The surface covered by this nanobody lay on a bacterial DUF6891 domain-containing protein, where helices, strands and loops met. Aromatic rings were interspersed with acidic side chains, and stretches of exposed backbone offered hydrogen bonds.

Target sequence: MSLSVDTLGEIRALVRGGFDERDDIIEILCEEMYEPGELDEQAVEQAVDAAFSELEREKRQWPAVTDCDRLEQAFLALNKRGVIALHNAGYTQDDGYADVQEVFSEHPEQDSVSGYCFYHGQDLECVVSGGGLYLAFGPMDPVHEETEGPVVGTLIVEELTKAGLDVQWDGTFAHRIFIPDMDWQRR

Starting nanobody sequence: AVQLQASGGGFVQPGGSLRLSCAASGFTDSPYRIGWFRQAPGKEREFVSAIDWVNGYTYYADSVKGRFTISRDNSKNTVYLQMNSLRAEDTATYYCARADLSANGNVGSEDAYDVWGQGTQVTVSS

Backbone model:
């Protein structure tokens, strides 16, 4: 049976997000996002395979260094500078904060961690669709968000800019850091 | 500019139900979150529930989980808060608020919300 337009869009976003393999995407759709038995699993497999085939053709046109490579470079540098920087942290913003706390709780040098940043699954869906990428951020102690948040945000903008990304941010903790023209090309 | 209008408050006995509405006026293309907060006399305003407009994902304070349900009607630009099994401690002025996609901070933090509606009074009394 044919899949809905919405389900096909969800498949495309998962494939292009670059975080899940074929079988994982099928499982996510058939067992997590929808109730077991709700979707025609063979139709899902065919649509996933078609989406990966389309993506492989598009990869031939990608530049040698993508914006996703630049983001990875920035996140690696941030982690070395004491900012926990997480890719695809949960699905919602609250999930992302929980993921940061989990990483912090297991961090070998907690005293060296000054802050965090992340984007979550909803943000990933937005950037895959051409809407740009938002990064949540802050200091590890929420009591200090207004005073220390801008310091952490400045570090993040510095590393993103150094990596070659175009960044918009109003300098305050109230608003997330935004990368408006990001081509989401994750290998 | 986006404006929010909360309505549906009233008097109800313990165990009763009410449905609050938060109507958004003004046109917006941006994804956003609508949250409900409440403030009892002499107490700080506290988070109740929220819904992400675009994807419909919902959030609840522990004190209301299982009793309150948040939902949306995209055709009316309206968010609803269905409050069941009401208790005396649910008595408060209820406010709805908006956080746009750019908002930073925890979903339960009122600082994340930049547009606030006028409150609607809910009174739970025998």

All structures and effects on binding were computed, not measured. Residues were numbered sequentially along each chain, rather than by an antibody scheme. Each trial mutated the best nanobody so far, called the template, and was compared with it. Target residues are labelled as such, and all others belong to the nanobody.

Trial 1 introduced p.Tyr57Met in CDR2, and the result was a predicted decline in binding. Tyr57 had rested against target Tyr91 and Thr92, whereas the methionine variant could not be placed reliably on the target. The template was kept.

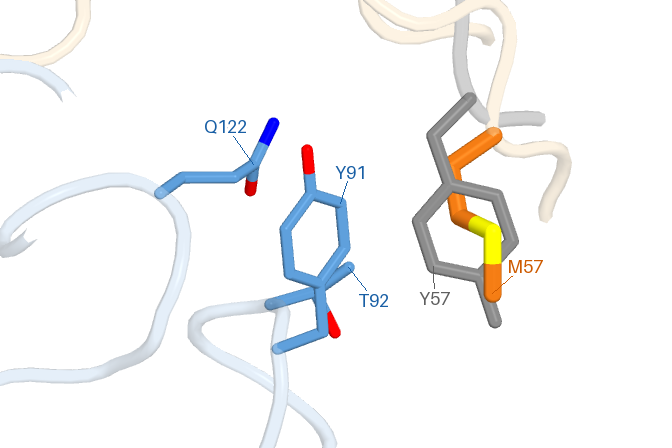
The p.Tyr57Met site, with the old side chain gray, the new one orange, and target Tyr91, Thr92 and Gln122 blue. Each close-up shows one of several predicted models, with close polar atoms joined by dashes; a bond that most other predictions lack is treated as absent in the text.

In trial 2, with p.Tyr57Ala, predicted binding held about steady. Alanine gave up the tyrosine's packing and only grazed target Gln122. The ring therefore seemed dispensable here, and its loss alone could not explain the methionine result. Tyr57 stayed in the template.

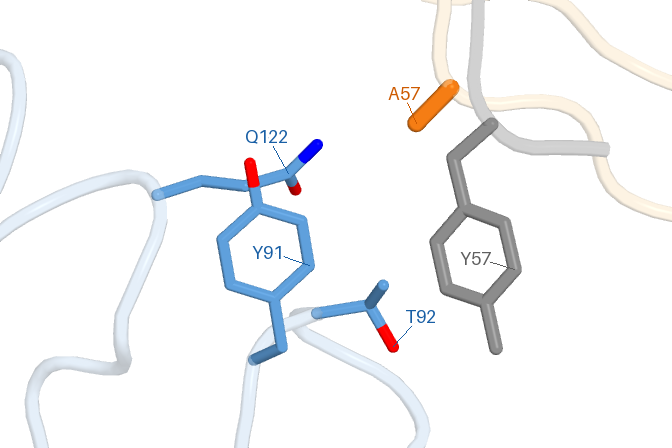
The p.Tyr57Ala site with target Tyr91, Thr92 and Gln122.

In trial 3, the CDR3 mutation p.Val107His was computed to leave affinity essentially unaltered. Val107 had lain against target Asp94 and hydrogen-bonded to it through its backbone. Histidine merely brushed target Gln93 and Asp94. The pose shifted, costing some packing by Tyr57 and Leu101 but separating Asp111 from the like-charged target Glu146. These effects may have cancelled, and valine was retained.

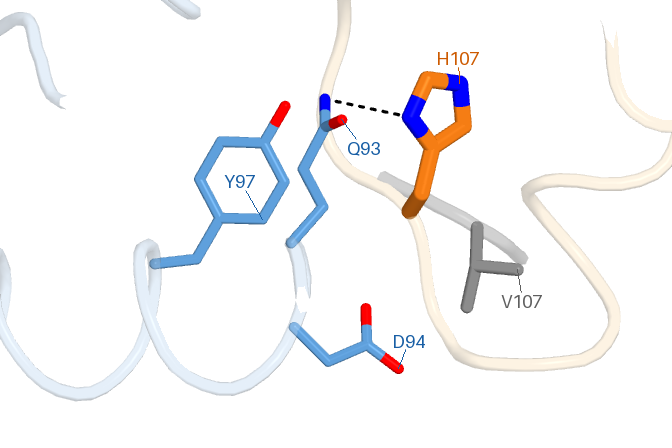
The p.Val107His site with target Gln93, Asp94 and Tyr97.

Trial 4 introduced p.Gly105Arg in CDR3, and the result was a large predicted improvement in binding. Arginine kept glycine's backbone hydrogen bond to target Gln93, while adding salt bridges to target Glu145 and Glu146 and packing against target Phe173. Elsewhere, Asn55 bonded to target Tyr91, Asn106 met target Tyr97, and Asp111 no longer sat near target Glu146. A side chain able to reach both the aromatic ring and the acidic patch probably explained much of the gain. This variant became the template.

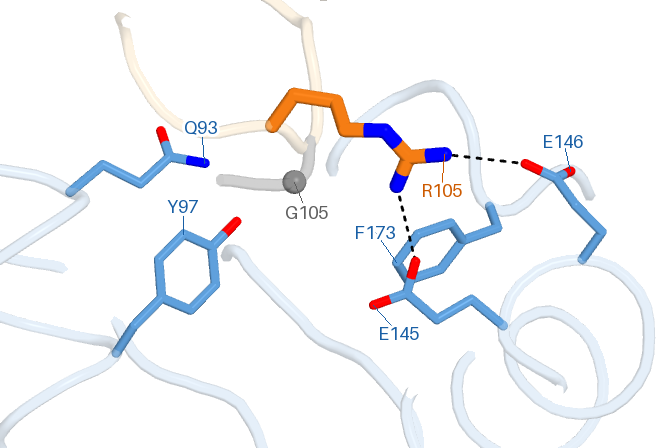
The p.Gly105Arg site with target Gln93, Glu145, Glu146 and Phe173.

In trial 5, with p.Asn104Asp in CDR3, predicted binding deteriorated sharply. Asn104 had nestled among target Phe137, Phe173, His175 and Arg176, hydrogen-bonding to the backbone of both phenylalanines. The variant had no dependable pose and was set aside. Aspartate has nearly the same shape, but it carries a charge and lacks the amide's hydrogen-bond donor, which probably made it a poor partner for that backbone.

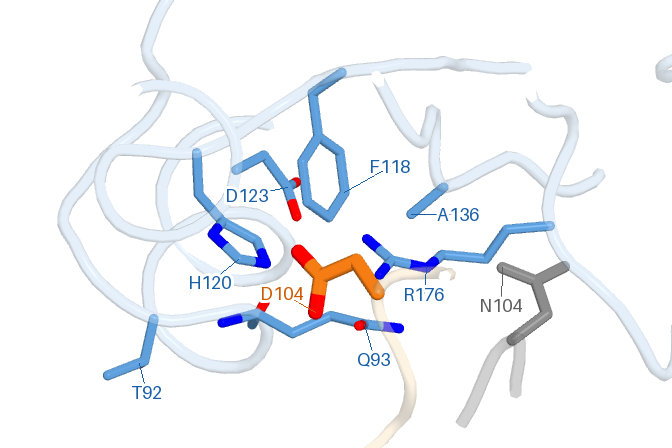
The p.Asn104Asp variant laid onto the template's pose, with target Gln93, His120, Asp123 and Arg176.

In trial 6, the CDR3 mutation p.Leu101Trp was computed to raise affinity. Tryptophan preserved leucine's contact with target Tyr134 and its backbone hydrogen bond to target Arg176, and it also reached target Gln122. The broad indole ring apparently covered surface that leucine could not span. The mutation was carried forward.

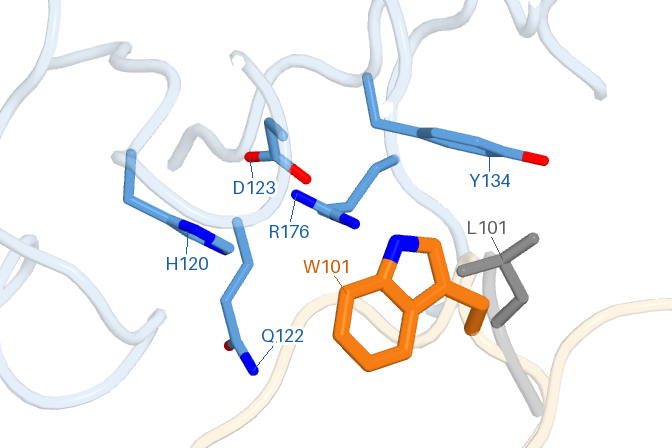
The p.Leu101Trp site with target His120, Gln122, Asp123, Tyr134 and Arg176.

Trial 7 introduced p.Asn55Gly + p.Ala103Met + p.Asn106Leu, and the result was a predicted improvement in binding. In CDR2, position 55 remained at the fringe of the interface. In CDR3, position 103 kept its backbone bond to target Gln93, while Leu106 replaced a hydrogen bond to target Asp94 with packing and stayed against target Tyr97. The unchanged Val54 gained contact with target Gln122 and Cys126, including a backbone bond to the glutamine. Closer packing in both loops may have helped, but no single mutation could be credited. All three entered the template.

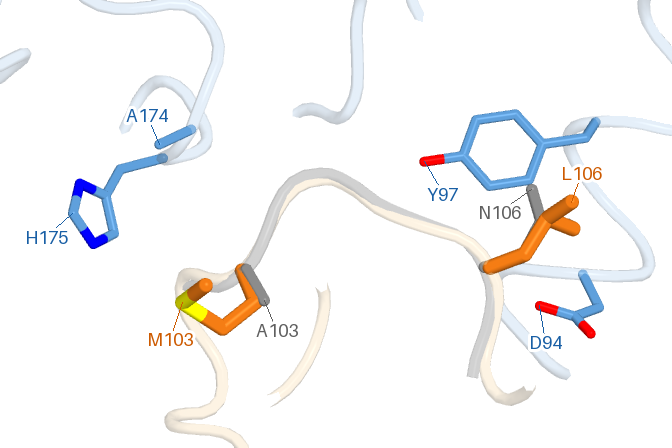
The p.Ala103Met and p.Asn106Leu sites with target Asp94, Tyr97, Ala174 and His175.

In trial 8, with p.Val54Met + p.Tyr57Ser + p.Asn104His, predicted binding fell far below the template's. Met54 lost valine's packing against target Gln122 and Cys126, and Ser57 only skimmed the surface that tyrosine had covered. His104 retained the hydrogen bonds to the backbone of target Phe137, Phe173 and Ala174, but backbone bonds from Met103 to target Gln93 and from positions 104 and 105 to target Tyr97 disappeared. The bulkier ring may have displaced the loop, although its effect was not isolated.

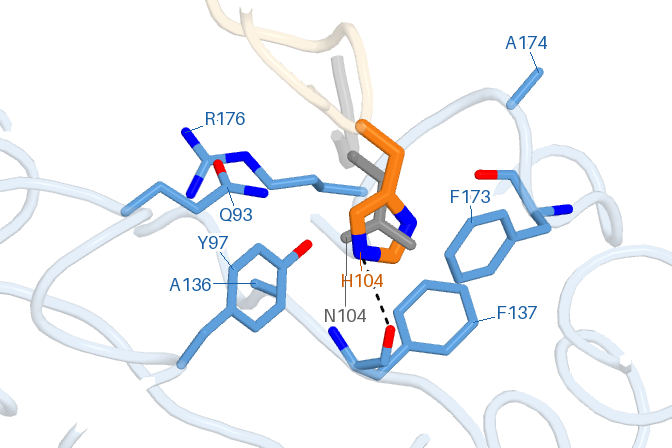
The p.Asn104His site with target Tyr97, Phe137, Phe173 and Ala174.

In trial 9, p.Asn104Leu was computed to lower affinity greatly. The nanobody adopted a different pose, with Leu104 against target Cys126 instead of in asparagine's pocket. Leucine is similar in size but has no polar group, suggesting that the pocket needed hydrogen bonds as well as filling.

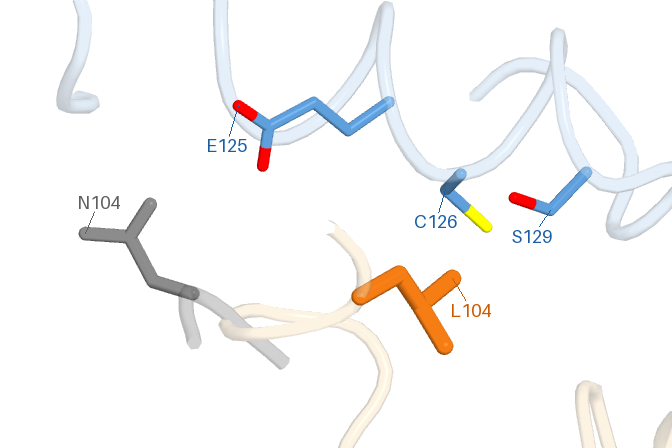
The p.Asn104Leu site, with the template laid onto the new pose beside target Glu125, Cys126 and Ser129.

Trial 10 introduced p.Trp101Gly + p.Arg105Gly + p.Leu106Arg, and the result was a predicted decline in binding. In the template, Trp101 had touched target His120, Gln122 and Tyr134 and hydrogen-bonded to target Asp123, while Arg105 had engaged target Glu146 and Phe173. The glycines kept only the backbone bonds. New salt bridges, from Arg106 to target Glu145 and from Arg33 to target Asp94, apparently did not make up for the losses.

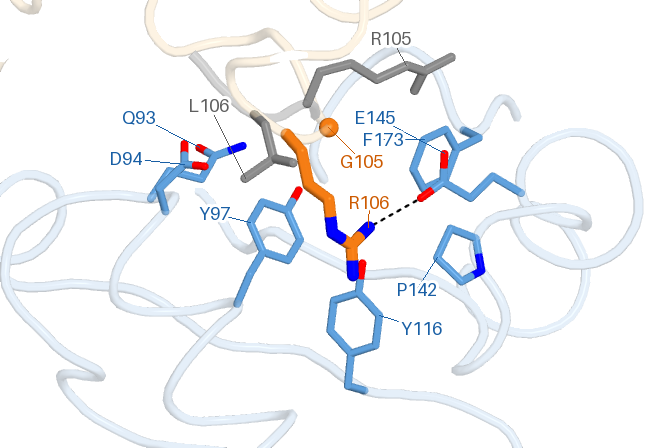
The p.Arg105Gly and p.Leu106Arg sites with target Asp94, Tyr97, Glu145 and Phe173.

In trial 11, with p.Trp101Gly + p.Arg105Gly + p.Leu106Trp, predicted binding deteriorated severely. The glycines again removed side-chain contacts, and Trp106 lay against target Tyr97 without leucine's contact to target Asp94. This variant differed from the previous one only at position 106, so arginine seemed to suit that background better, perhaps because it could pair with a nearby acid. Neither combination was kept.

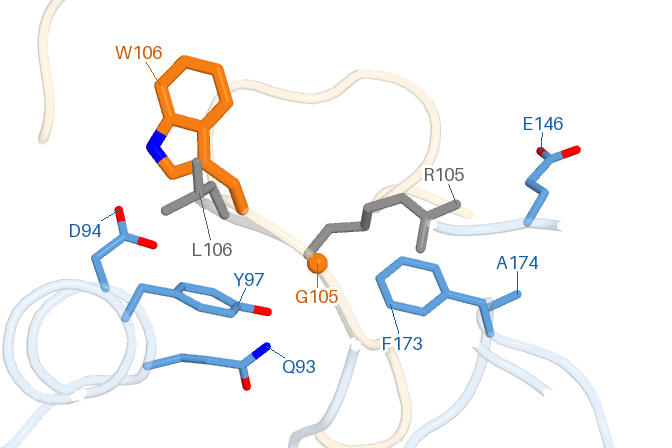
The p.Arg105Gly and p.Leu106Trp sites with target Asp94, Tyr97, Glu146 and Phe173.

In trial 12, p.Asn104Met was expected to lower affinity by a wide margin. As with leucine, the pose changed and the new side chain settled against target Cys126. Even a flexible hydrophobic chain seemed unable to replace asparagine's hydrogen-bonding amide.

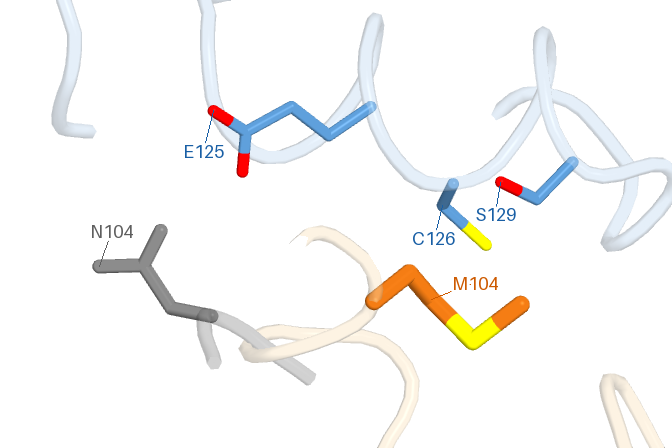
The p.Asn104Met site, with the template laid onto the new pose beside target Glu125, Cys126 and Ser129.

Trial 13 introduced p.Ser102Trp in CDR3, and modelled binding declined. Like serine, tryptophan contacted target Tyr134 and His175 and paired backbone to backbone with target Arg176. Pro31 gained contact with target Cys126, but Met103 lost its backbone bond to target Gln93, and Asn104 and Arg105 lost theirs to target Tyr97. Accommodating the large ring probably disturbed the adjoining stretch of loop, and serine remained.

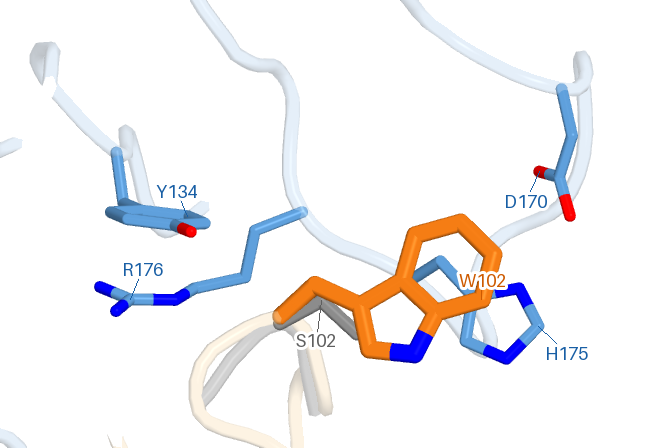
The p.Ser102Trp site with target Tyr134, Asp170, His175 and Arg176.

In trial 14, with p.Asp52Ala in CDR2, predicted binding dropped steeply. Asp52 had hydrogen-bonded to target Gln122, which alanine scarcely reached. Val54 also lost its hold on that glutamine, and Trp101 lost contact with target His120. The aspartate, which was retained, may thus have positioned the glutamine for neighbouring interactions.

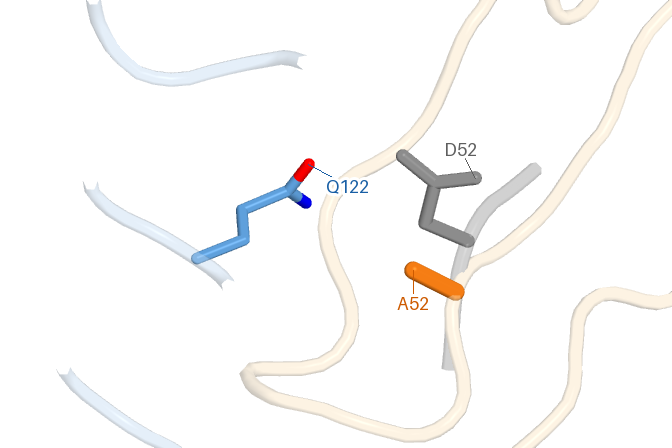
The p.Asp52Ala site with target Gln122.

In trial 15, p.Val107Asn was computed to reduce affinity greatly. Asn107 made no lasting contact, forfeiting valine's packing and backbone bond to target Asp94. Its neighbours gained some contacts, but Arg105 lost its salt bridge to target Glu146 and Leu106 its packing against target Asp94. Histidine had been tolerated in an earlier template despite little contact, so this wider rearrangement may have mattered more than the local loss.

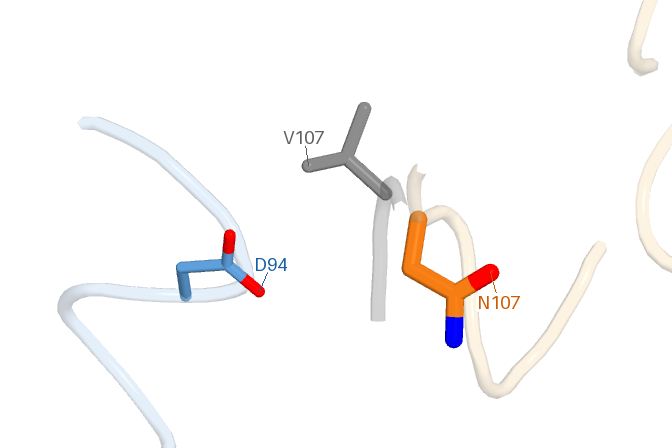
The p.Val107Asn site with target Asp94.

Trial 16 introduced p.Arg105Tyr, and the result was no appreciable shift in predicted binding. Tyrosine replaced the salt bridge to target Glu146 with a hydrogen bond and lay against target Phe173 and Ala174, although several of the loop's backbone bonds were lost. Positive charge therefore appeared optional when a large side chain supplied both packing and a polar partner. Arg105 was retained.

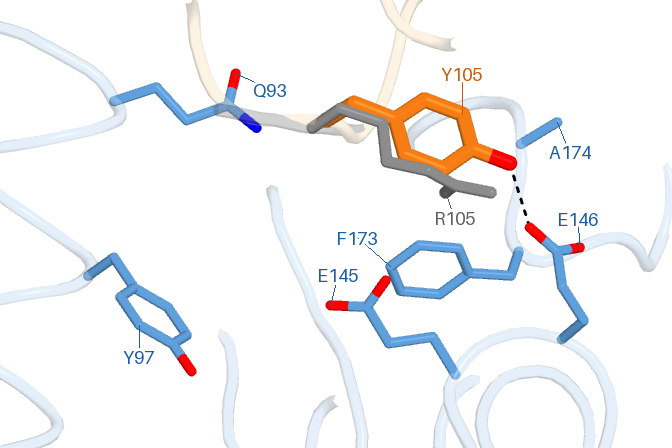
The p.Arg105Tyr site with target Glu145, Glu146, Phe173 and Ala174.

The best design was the template established in trial 7, carrying p.Asn55Gly + p.Leu101Trp + p.Ala103Met + p.Gly105Arg + p.Asn106Leu. It was predicted to bind far better than the starting nanobody, and its interface was modelled with confidence.

Final nanobody sequence: AVQLQASGGGFVQPGGSLRLSCAASGFTDSPYRIGWFRQAPGKEREFVSAIDWVGGYTYYADSVKGRFTISRDNSKNTVYLQMNSLRAEDTATYYCARADWSMNRLVGSEDAYDVWGQGTQVTVSS

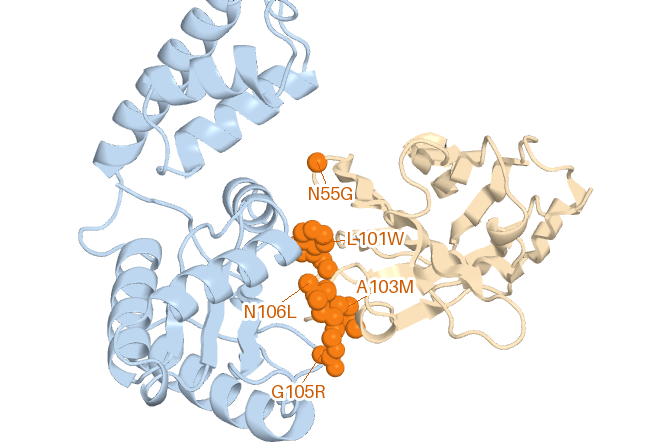
The whole final complex, with the target pale blue, the nanobody pale orange and side chains differing from the start as orange spheres.

For this target, the predictions favored a CDR3 whose backbone was hydrogen-bonded along positions 101 to 107, with Asn104 presenting a compact, neutral amide to the target's backbone. Around it they favored a broad aromatic residue at 101, a small residue at 102, and a large side chain with a polar tip at 105, either arginine or tyrosine, reaching target Glu146 and Phe173. Leu106 and Val107 supplied packing at target Asp94, although Leu106, Met103 and Gly55 were supported only as a group. In CDR2, the hydrogen bond from Asp52 to target Gln122 appeared more important than the ring of Tyr57. The changes to avoid were acidic or hydrophobic replacements at 104, bulk at 102, alanine at 52, methionine at 57, asparagine at 107, and combinations that stripped the side chains from both 101 and 105.